Mutating an antibody against a putative conserved protein from the Rhizobium/Agrobacterium group

Our target is this putative conserved protein, or possibly one domain of it: MSSNDDLRDLVRRIYPARVEGDLESLMSFLDDDCLFRVVGNQHLAPLTDPVVGAAALRVTMQYLIDNWDMRGIDFVSIHVDGDVALIHRMGRMRFGATEYDTEIMDKMTFENGKLKECVEFIDTLQAAALLDVVKLPTRN

Our starting binder is an antibody Fv with a heavy chain (HC) and a light chain (LC): VH: QVQLVQSGAEVKKPGSSVKVSCKASGYTFTKETFSWVRQAPGQGLEWIGGIKTSDGKTNYNAKFQGRVTITVDKSTTTAYMELSSLRSEDTAVYFCAREGFKGFFRFMDVWGQGTTVTVSS VL: DIQMTQSPSSLSASVGDRVTITCKASQSIGYSLAWYQQKPGKAPKFLIYAGVLRASGVPDRFSGSGSGTDFTLTISSLQPEDFATYFCQQHKKSTRTFGQGTKLEIK

Folding the sequences together gives this model.
């Protein structure tokens, strides 16, 4: 069995912890020095500010759990190359009173079976609208 | 070195207004909030309101809504707080503070020296 | 508005003591809490953010813990310069609120 199958299994266990809002389980997958970053420019700060280390990640992950309620997740694909996984996913989110569908790519880098880095690519126009950085016309 | 330097002490009569200034140095006005906090003699800290420097959007404690105006002058890097219809209960030290952030978390990391406002007849 | 209630209102302690101060929010604030130290006649000094993270330059003897509604500031070995009033402050809501303060006095 290749290490690629191990990483796919690991990835598939991480996201349920986030969906369920299980902070202790989520943190158990992270290296003590893990870096998390949502891709975007400084107009989306603080969402796009990098977070490094277990202590900072704990408070940040709880904030994301509390404010971006992940209602569900569908994996479109999971690609593994060495210690890197690319996760293409869709999901239903709630931010405040707003429920919406979104499409995300996560780039996860692992070291010694722990998540060392996660770079998350999001729909930045959607995020900007949710955070009142821009105003979008109504479209369903 | 970021510093906030406030205007000097004020003695005011009831019913009048006071405008306190807070000049920032060593600091570029960007995305932070300037907050105003007061402390009556022997009392705790009370948040009055704040202004986001990027867009001038204000948020006030409901207790002061209608009596307070907070502004910022980006050209002089100075924040202002004006409190009208003063009462004896408004006697306090008034602090300005920069509300900084790290990720999603906010905190008042730099404080002015305080401005004593005394309201007496 | 979120009410912040500190305990105790005052506390007497000796140099070297371990001291705990608690702060309770009227509703869950996650980790959206800061701690400040204020000495008489001075502006408050920022100590802790996100409930648990030390500000730059704050000595290791200061630590924050808790989440949700119940938070604790701990000073592991009290030093002479630590006698002050301590305030918690929430930023979960746009209206910021402070606890009433805890005065830490030398015994």
């Amino acid at each position: 069995m290749s290490s690629n199958d191990d990483l796919r299994d690991l990835v598939r266990r991480i996201y349920p912890a986030r969906v369920e809002g299980d902070l202790e389980s989520l943190m158990s997958f992270l290296d003590d020095d893990c870096l998390f970053r949502v891709v975007g420019n400084q107009h989306l700060a603080p969402l796009t500010d990098p977070v490094v280390g277990a202590a900072a990640l704990r408070v940040t992950m709880q904030y994301l759990i509390d404010n971006w309620d992940m209602r569900g997740i569908d994996f479109v694909s999971i690609h593994v190359d060495g210690d890197v996984a690319l996760i293409h996913r869709m999901g239903r989110m709630r931010f405040g009173a707003t429920e919406y569908d979104t499409e995300i790519m996560d780039k996860m880098t692992f070291e010694n079976g722990k998540l060392k880095e996660c770079v998350e690519f999001i729909d930045t126009l959607q995020a900007a609208a949710l955070l009142d950085v821009v105003k979008l016309p109504t479209r369903n | 070195q970021v510093q906030l330097v406030q205007s000097g002490a004020e003695v005011k009569k009831p019913g009048s207004s006071v405008k306190v200034s807070c000049k920032a140095s060593g600091y570029t006005f960007t995305k932070e909030t300037f907050s105003w906090v007061r402390q009556a003699p022997g009392q705790g800290l009370e948040w009055i309101g704040g202004i986001k420097t990027s867009d001038g959007k204000t948020n006030y404690n409901a207790k002061f809504q209608g009596r307070v105006t907070i502004t910022v002058d980006k050209s002089t890097t100075t924040a202002y707080m004006e409190l009208s219809s003063l009462r004896s209960e408004d006697t306090a030290v008034y602090f300005c503070a920069r509300e900084g952030f790290k990720g999603f978390f906010r905190f008042m990391d730099v404080w002015g020296q305080g401005t004593t406002v005394t309201v007496s007849s | 508005d979120i009410q912040m209630t500190q305990s105790p209102s005052s506390l007497s302690a000796s140099v070297g003591d371990r001291v705990t101060i608690t702060c309770k929010a009227s509703q869950s604030i996650g980790y959206s809490l800061a701690w400040y130290q204020q000495k008489p006649g001075k502006a408050p000094k920022f100590l802790i953010y996100a409930g648990v993270l030390r500000a730059s330059g704050v000595p290791d003897r200061f630590s924050g813990s808790g989440s949700g509604t119940d938070f604790t500031l701990t000073i592991s070995s009290l030093q002479p310069e630590d006698f002050a009033t301590y305030f918690c402050q929430q930023h979960k809501k746009s209206t910021r609120t402070f606890g009433q303060g805890t005065k830490l006095e030398i015994k």

The site is mostly helical and largely nonpolar. Its helices carry Pro46, Leu47, Ala55, Ala56, Val59, Thr60, Gln62, Tyr63, Leu64 and Leu131, among others, while Val51 and Trp68 lie in loops. Antibody residues are marked HC or LC and numbered sequentially along each chain. Every structure here, like every gain, loss or tie, is computed rather than measured.

At the start, HC Phe104 and Phe105 in CDR-H3 lie against the target, as do LC Tyr31 in CDR-L1 and LC Ala50 and Leu53 in CDR-L2. HC Lys31 in CDR-H1 forms a hydrogen bond to the backbone of target Gln42. Each trial is built on the best design so far, the reference, and compared with it.

Suppose I drop the pair HC F104W and LC Y31F from the panel. Would I miss a better binder? No, predicted binding declines sharply. In the reference, HC Phe104 nestles among target Pro46, Leu47, Thr60, Tyr63, Leu64 and Trp68, while LC Tyr31 meets target Val59 and Gln62. With one ring enlarged and the other stripped of its hydroxyl, the antibody cannot be placed reliably. This trial cannot tell us which mutation is responsible.

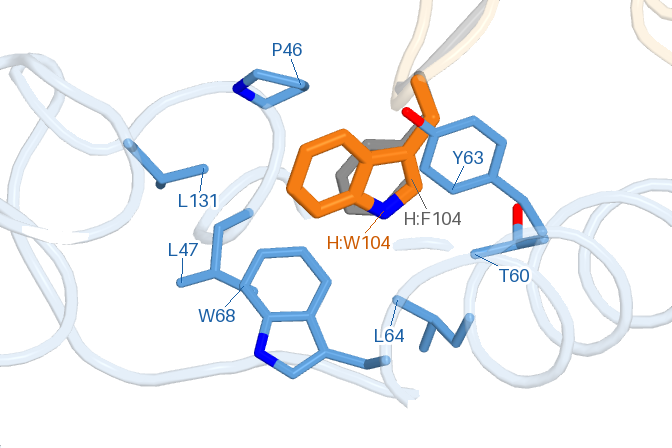
HC F104W, with the old side chain gray, the new one orange and target residues, including Pro46, Tyr63 and Trp68, blue. Only one of the repeated predictions is pictured each time, with dashes for its possible hydrogen bonds; the text counts only contacts that most of the models share.

Is the HC R106L variant a weaker or stronger partner for the target? Apparently neither, as modelled. HC Arg106 in CDR-H3 only grazes target Pro46, and leucine makes no lasting contact. The charge seems to matter little, and we keep the reference.

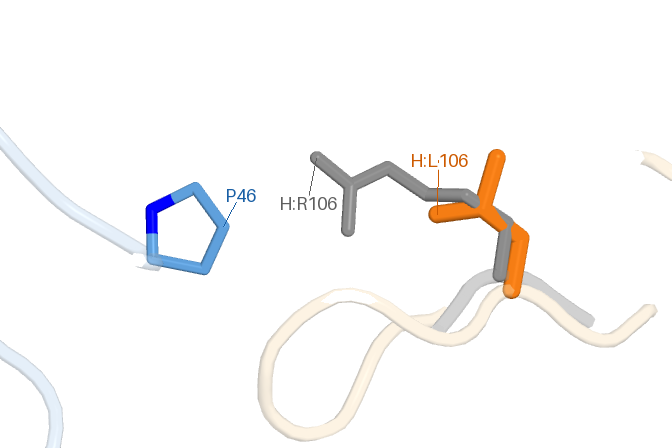
HC R106L beside target Pro46.

Is binding lower or higher after HC G103V with LC A50V? Much lower, by prediction. HC Gly103 in CDR-H3 brushes target Pro46 and Asp49, and LC Ala50 rests on target Val59. With valines there, no dependable binding arrangement emerges. Either branched side chain might crowd its neighbours, or CDR-H3 might miss the flexibility of glycine.

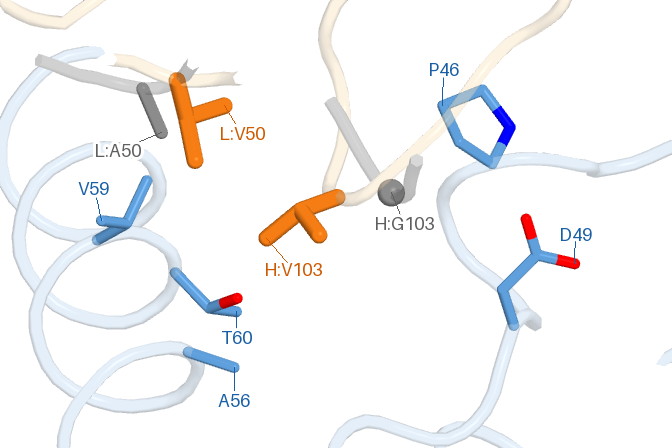
HC G103V and LC A50V with target Pro46, Asp49, Ala56, Val59 and Thr60.

Would a variant with HC G103S and F104H bind less well than the reference? Yes, it is predicted to bind far less well, and its position on the target is uncertain. Serine adds a hydroxyl where glycine hardly met the target, and histidine puts a smaller, polar ring in place of the well-packed phenylalanine. Polarity may suit this greasy patch poorly, though we cannot separate the two effects.

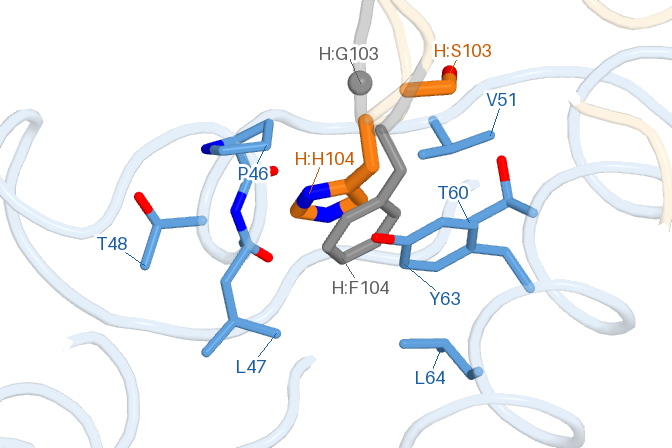
HC G103S and F104H overlaid on the reference pose, with target residues including Pro46, Leu47, Val51 and Tyr63.

If I leave out LC Y31F on its own, do I miss a better binder? No, computed binding falls steeply. The tyrosine lies against target Val59 and Gln62, whereas the phenylalanine variant finds no convincing fit. The hydroxyl seems important, although those packing contacts do not show why. This mutation could account for the first trial's result, so HC F104W remains unjudged.

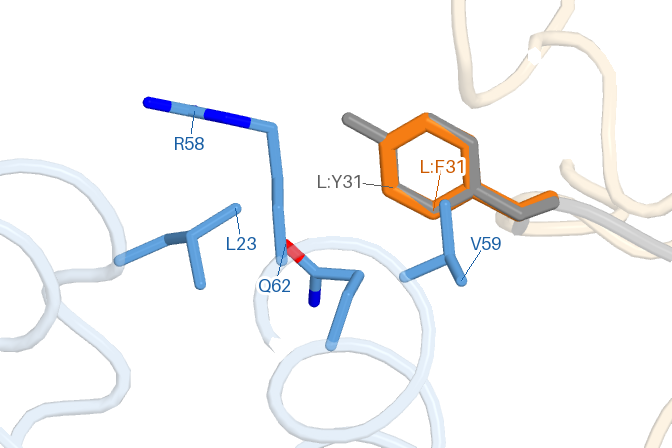
LC Y31F with target Leu23, Arg58, Val59 and Gln62.

Does HC F104L with LC G30S make a weaker or stronger partner? Far weaker, the prediction suggests, with no trustworthy placement. Leucine removes the aromatic ring from the patch around target Tyr63, while serine replaces a CDR-L1 glycine that just reaches target Asp66. Either could be the cause.

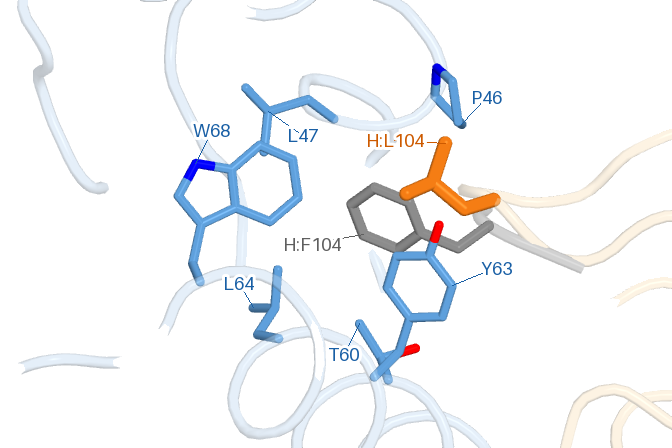
HC F104L overlaid on the reference pose, with target residues including Leu47, Tyr63 and Trp68.

Is binding lower or higher after LC G30S alone? Much lower, as computed. The glycine's faint contact with target Asp66 hardly explains that, and the variant offers no reliable contacts to inspect. Perhaps the loop needs a backbone shape, or a close approach, that glycine allows.

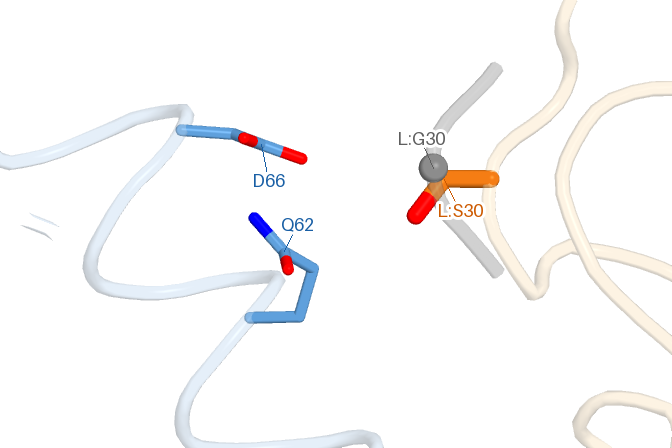
LC G30S with target Gln62 and Asp66.

Would LC L53Q bind less well than the reference? Yes, we expect it to bind far less well. LC Leu53 covers target Ala55 and Ala56, and with glutamine the modelled complex becomes doubtful. The methyl groups of alanine offer an amide no hydrogen-bonding partner, which may be part of the cost.

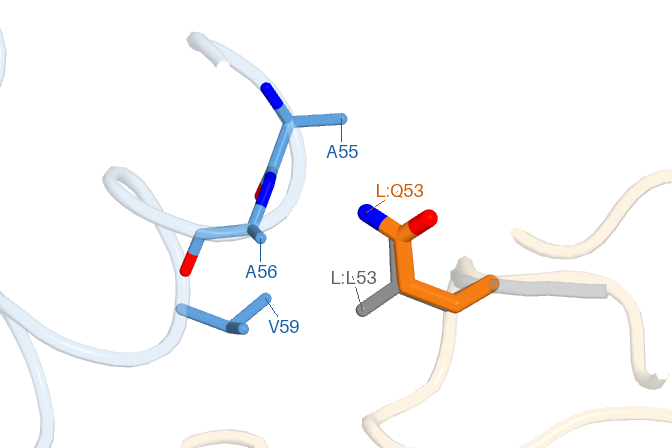
LC L53Q overlaid on the reference pose, with target Ala55, Ala56 and Val59.

Suppose I drop LC V52I. Would I miss a better binder? Yes, it is predicted to bind better, so we keep it in the new reference. LC Val52 in CDR-L2 only skims target Val59, while isoleucine, one carbon longer, settles against it. The hydrogen bond from HC Lys31 to target Gln42 disappears, so the added nonpolar contact seems to outweigh that loss.

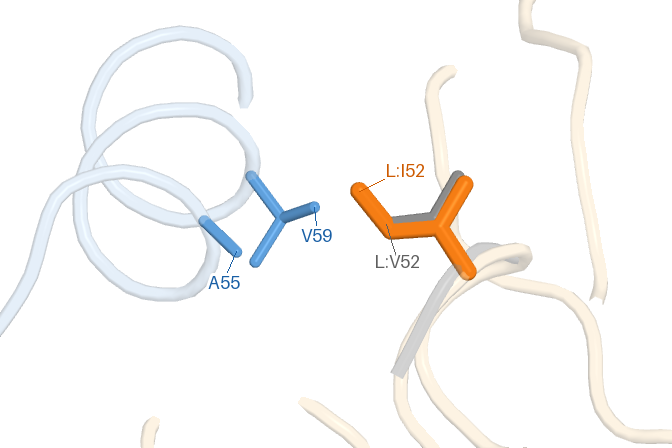
LC V52I with target Ala55 and Val59.

Is the variant adding only HC F104L a weaker or stronger partner? Much weaker, it appears from the prediction. Phenylalanine spans the patch from target Pro46 and Leu47 to Tyr63 and Trp68, but with leucine the antibody has no clear seat. Being hydrophobic is apparently not enough here, and a broad, flat ring may be needed.

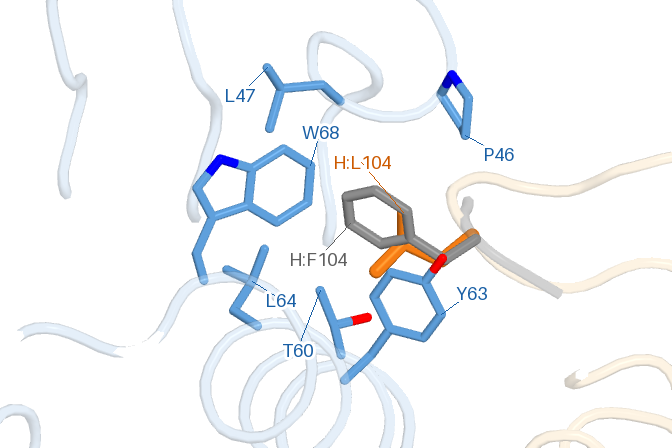
HC F104L overlaid on the reference pose, with target Pro46, Leu47, Thr60, Tyr63, Leu64 and Trp68.

Is binding lower or higher after LC K92N? Higher, as modelled, and the mutation joins LC V52I in the reference. LC Lys92 in CDR-L3 scarcely reaches target Asn67, and the shorter, neutral asparagine holds no consistent contact with the target. The contacts do not explain this gain.

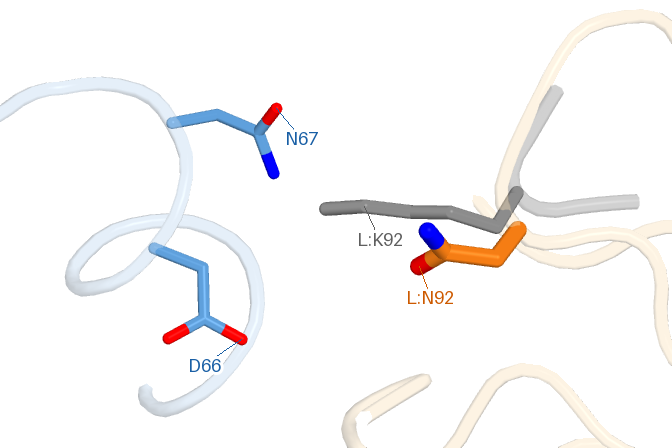
LC K92N with target Asp66 and Asn67.

Would a variant with HC G103L and F104W bind less well than the reference? No, it is predicted to bind better, and both mutations are carried forward. Where glycine only brushed target Pro46 and Asp49, HC Leu103 lies against target Val51 and Ala56. HC Trp104 keeps target Pro46, Leu47, Tyr63 and Trp68, gives up Thr60 and Leu64, and reaches Leu131. Elsewhere, HC Phe101 gains contact with target Pro46, LC Ile52 with target Ala55, and LC Leu53 with target Ala56, which it also touched at the start.

Wider nonpolar coverage plausibly explains the gain, but neither mutation can take the credit alone. Notice that HC position 103 need not be glycine, and that HC F104W has now appeared in both a losing and a winning pair.

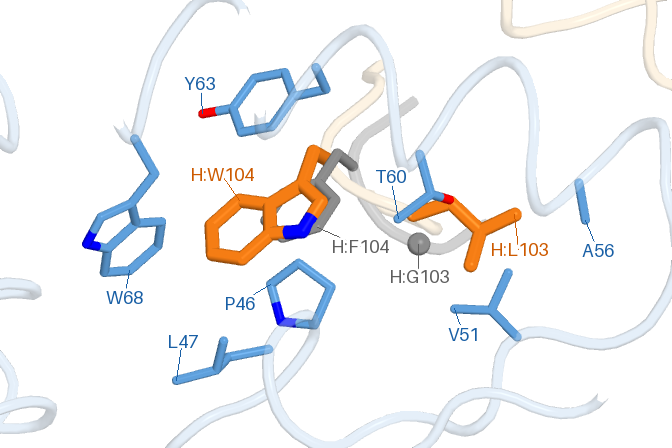
HC G103L and F104W with target residues including Pro46, Val51, Ala56, Tyr63 and Trp68.

If I pass over LC L53H, am I missing a better binder? No, expected binding drops a long way. LC Leu53 now sits against target Ala55, Ala56 and Val59, and histidine leaves the antibody without a credible placement. Like glutamine, it brings polarity and a different shape to a nonpolar helix face.

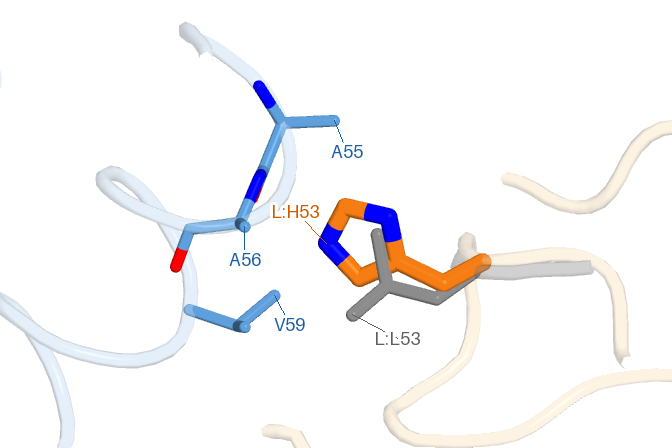
LC L53H overlaid on the reference pose, with target Ala55, Ala56 and Val59.

Is the HC F105W variant a weaker or stronger partner? Far weaker, by computation. HC Phe105 fits against target Val59 and Tyr63, while the tryptophan variant yields no well-defined complex. The larger ring may not have room here, even though the position next door accepts one.

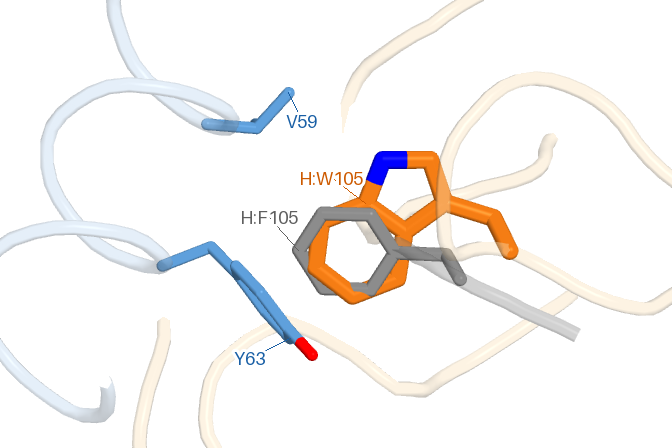
HC F105W with target Val59 and Tyr63.

Is binding lower or higher after LC L53V? Much lower, in the prediction. Leucine's contacts with target Ala55, Ala56 and Val59 give way to an uncertain arrangement. Valine is nonpolar too, so polarity cannot explain every loss at this position. Taken together, glutamine, histidine and valine suggest that leucine's reach and shape matter.

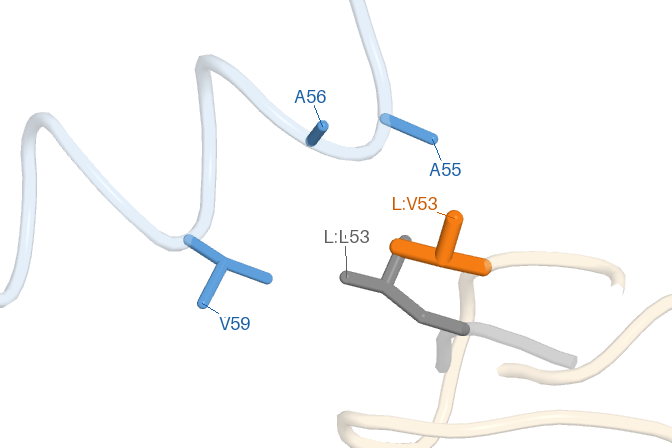
LC L53V with target Ala55, Ala56 and Val59.

The best design overall carries HC G103L, HC F104W, LC V52I and LC K92N. Its interface is modelled with confidence, and it is predicted to bind far better than the start.

Here is its sequence: VH: QVQLVQSGAEVKKPGSSVKVSCKASGYTFTKETFSWVRQAPGQGLEWIGGIKTSDGKTNYNAKFQGRVTITVDKSTTTAYMELSSLRSEDTAVYFCAREGFKLWFRFMDVWGQGTTVTVSS VL: DIQMTQSPSSLSASVGDRVTITCKASQSIGYSLAWYQQKPGKAPKFLIYAGILRASGVPDRFSGSGSGTDFTLTISSLQPEDFATYFCQQHNKSTRTFGQGTKLEIK

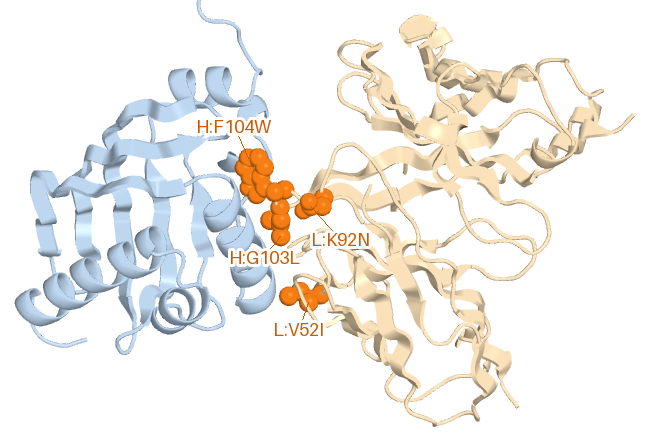
The whole final complex, with the target pale blue, the binder pale orange and the side chains that differ from the start as orange spheres.

So what does this target want from a binder? The predictions favor closely fitted nonpolar side chains. In CDR-H3, they favor a large aromatic at HC position 104 against target Pro46, Leu47, Tyr63 and Trp68, with tryptophan paired with HC Leu103 the best combination tried, flanked by HC Phe101 and Phe105. Around target Val59, they favor LC Tyr31 with its hydroxyl, the longer LC Ile52, and LC Leu53, with LC Ala50 retained. At the rim they prefer LC Gly30 and Asn92, for reasons the contacts leave open.

They advise against leucine at HC position 104, tryptophan at HC position 105, serine at LC position 30, phenylalanine at LC position 31, and polar or shorter side chains at LC position 53. Against this surface, the predictions depend on the size and shape of each side chain as well as on how hydrophobic it is.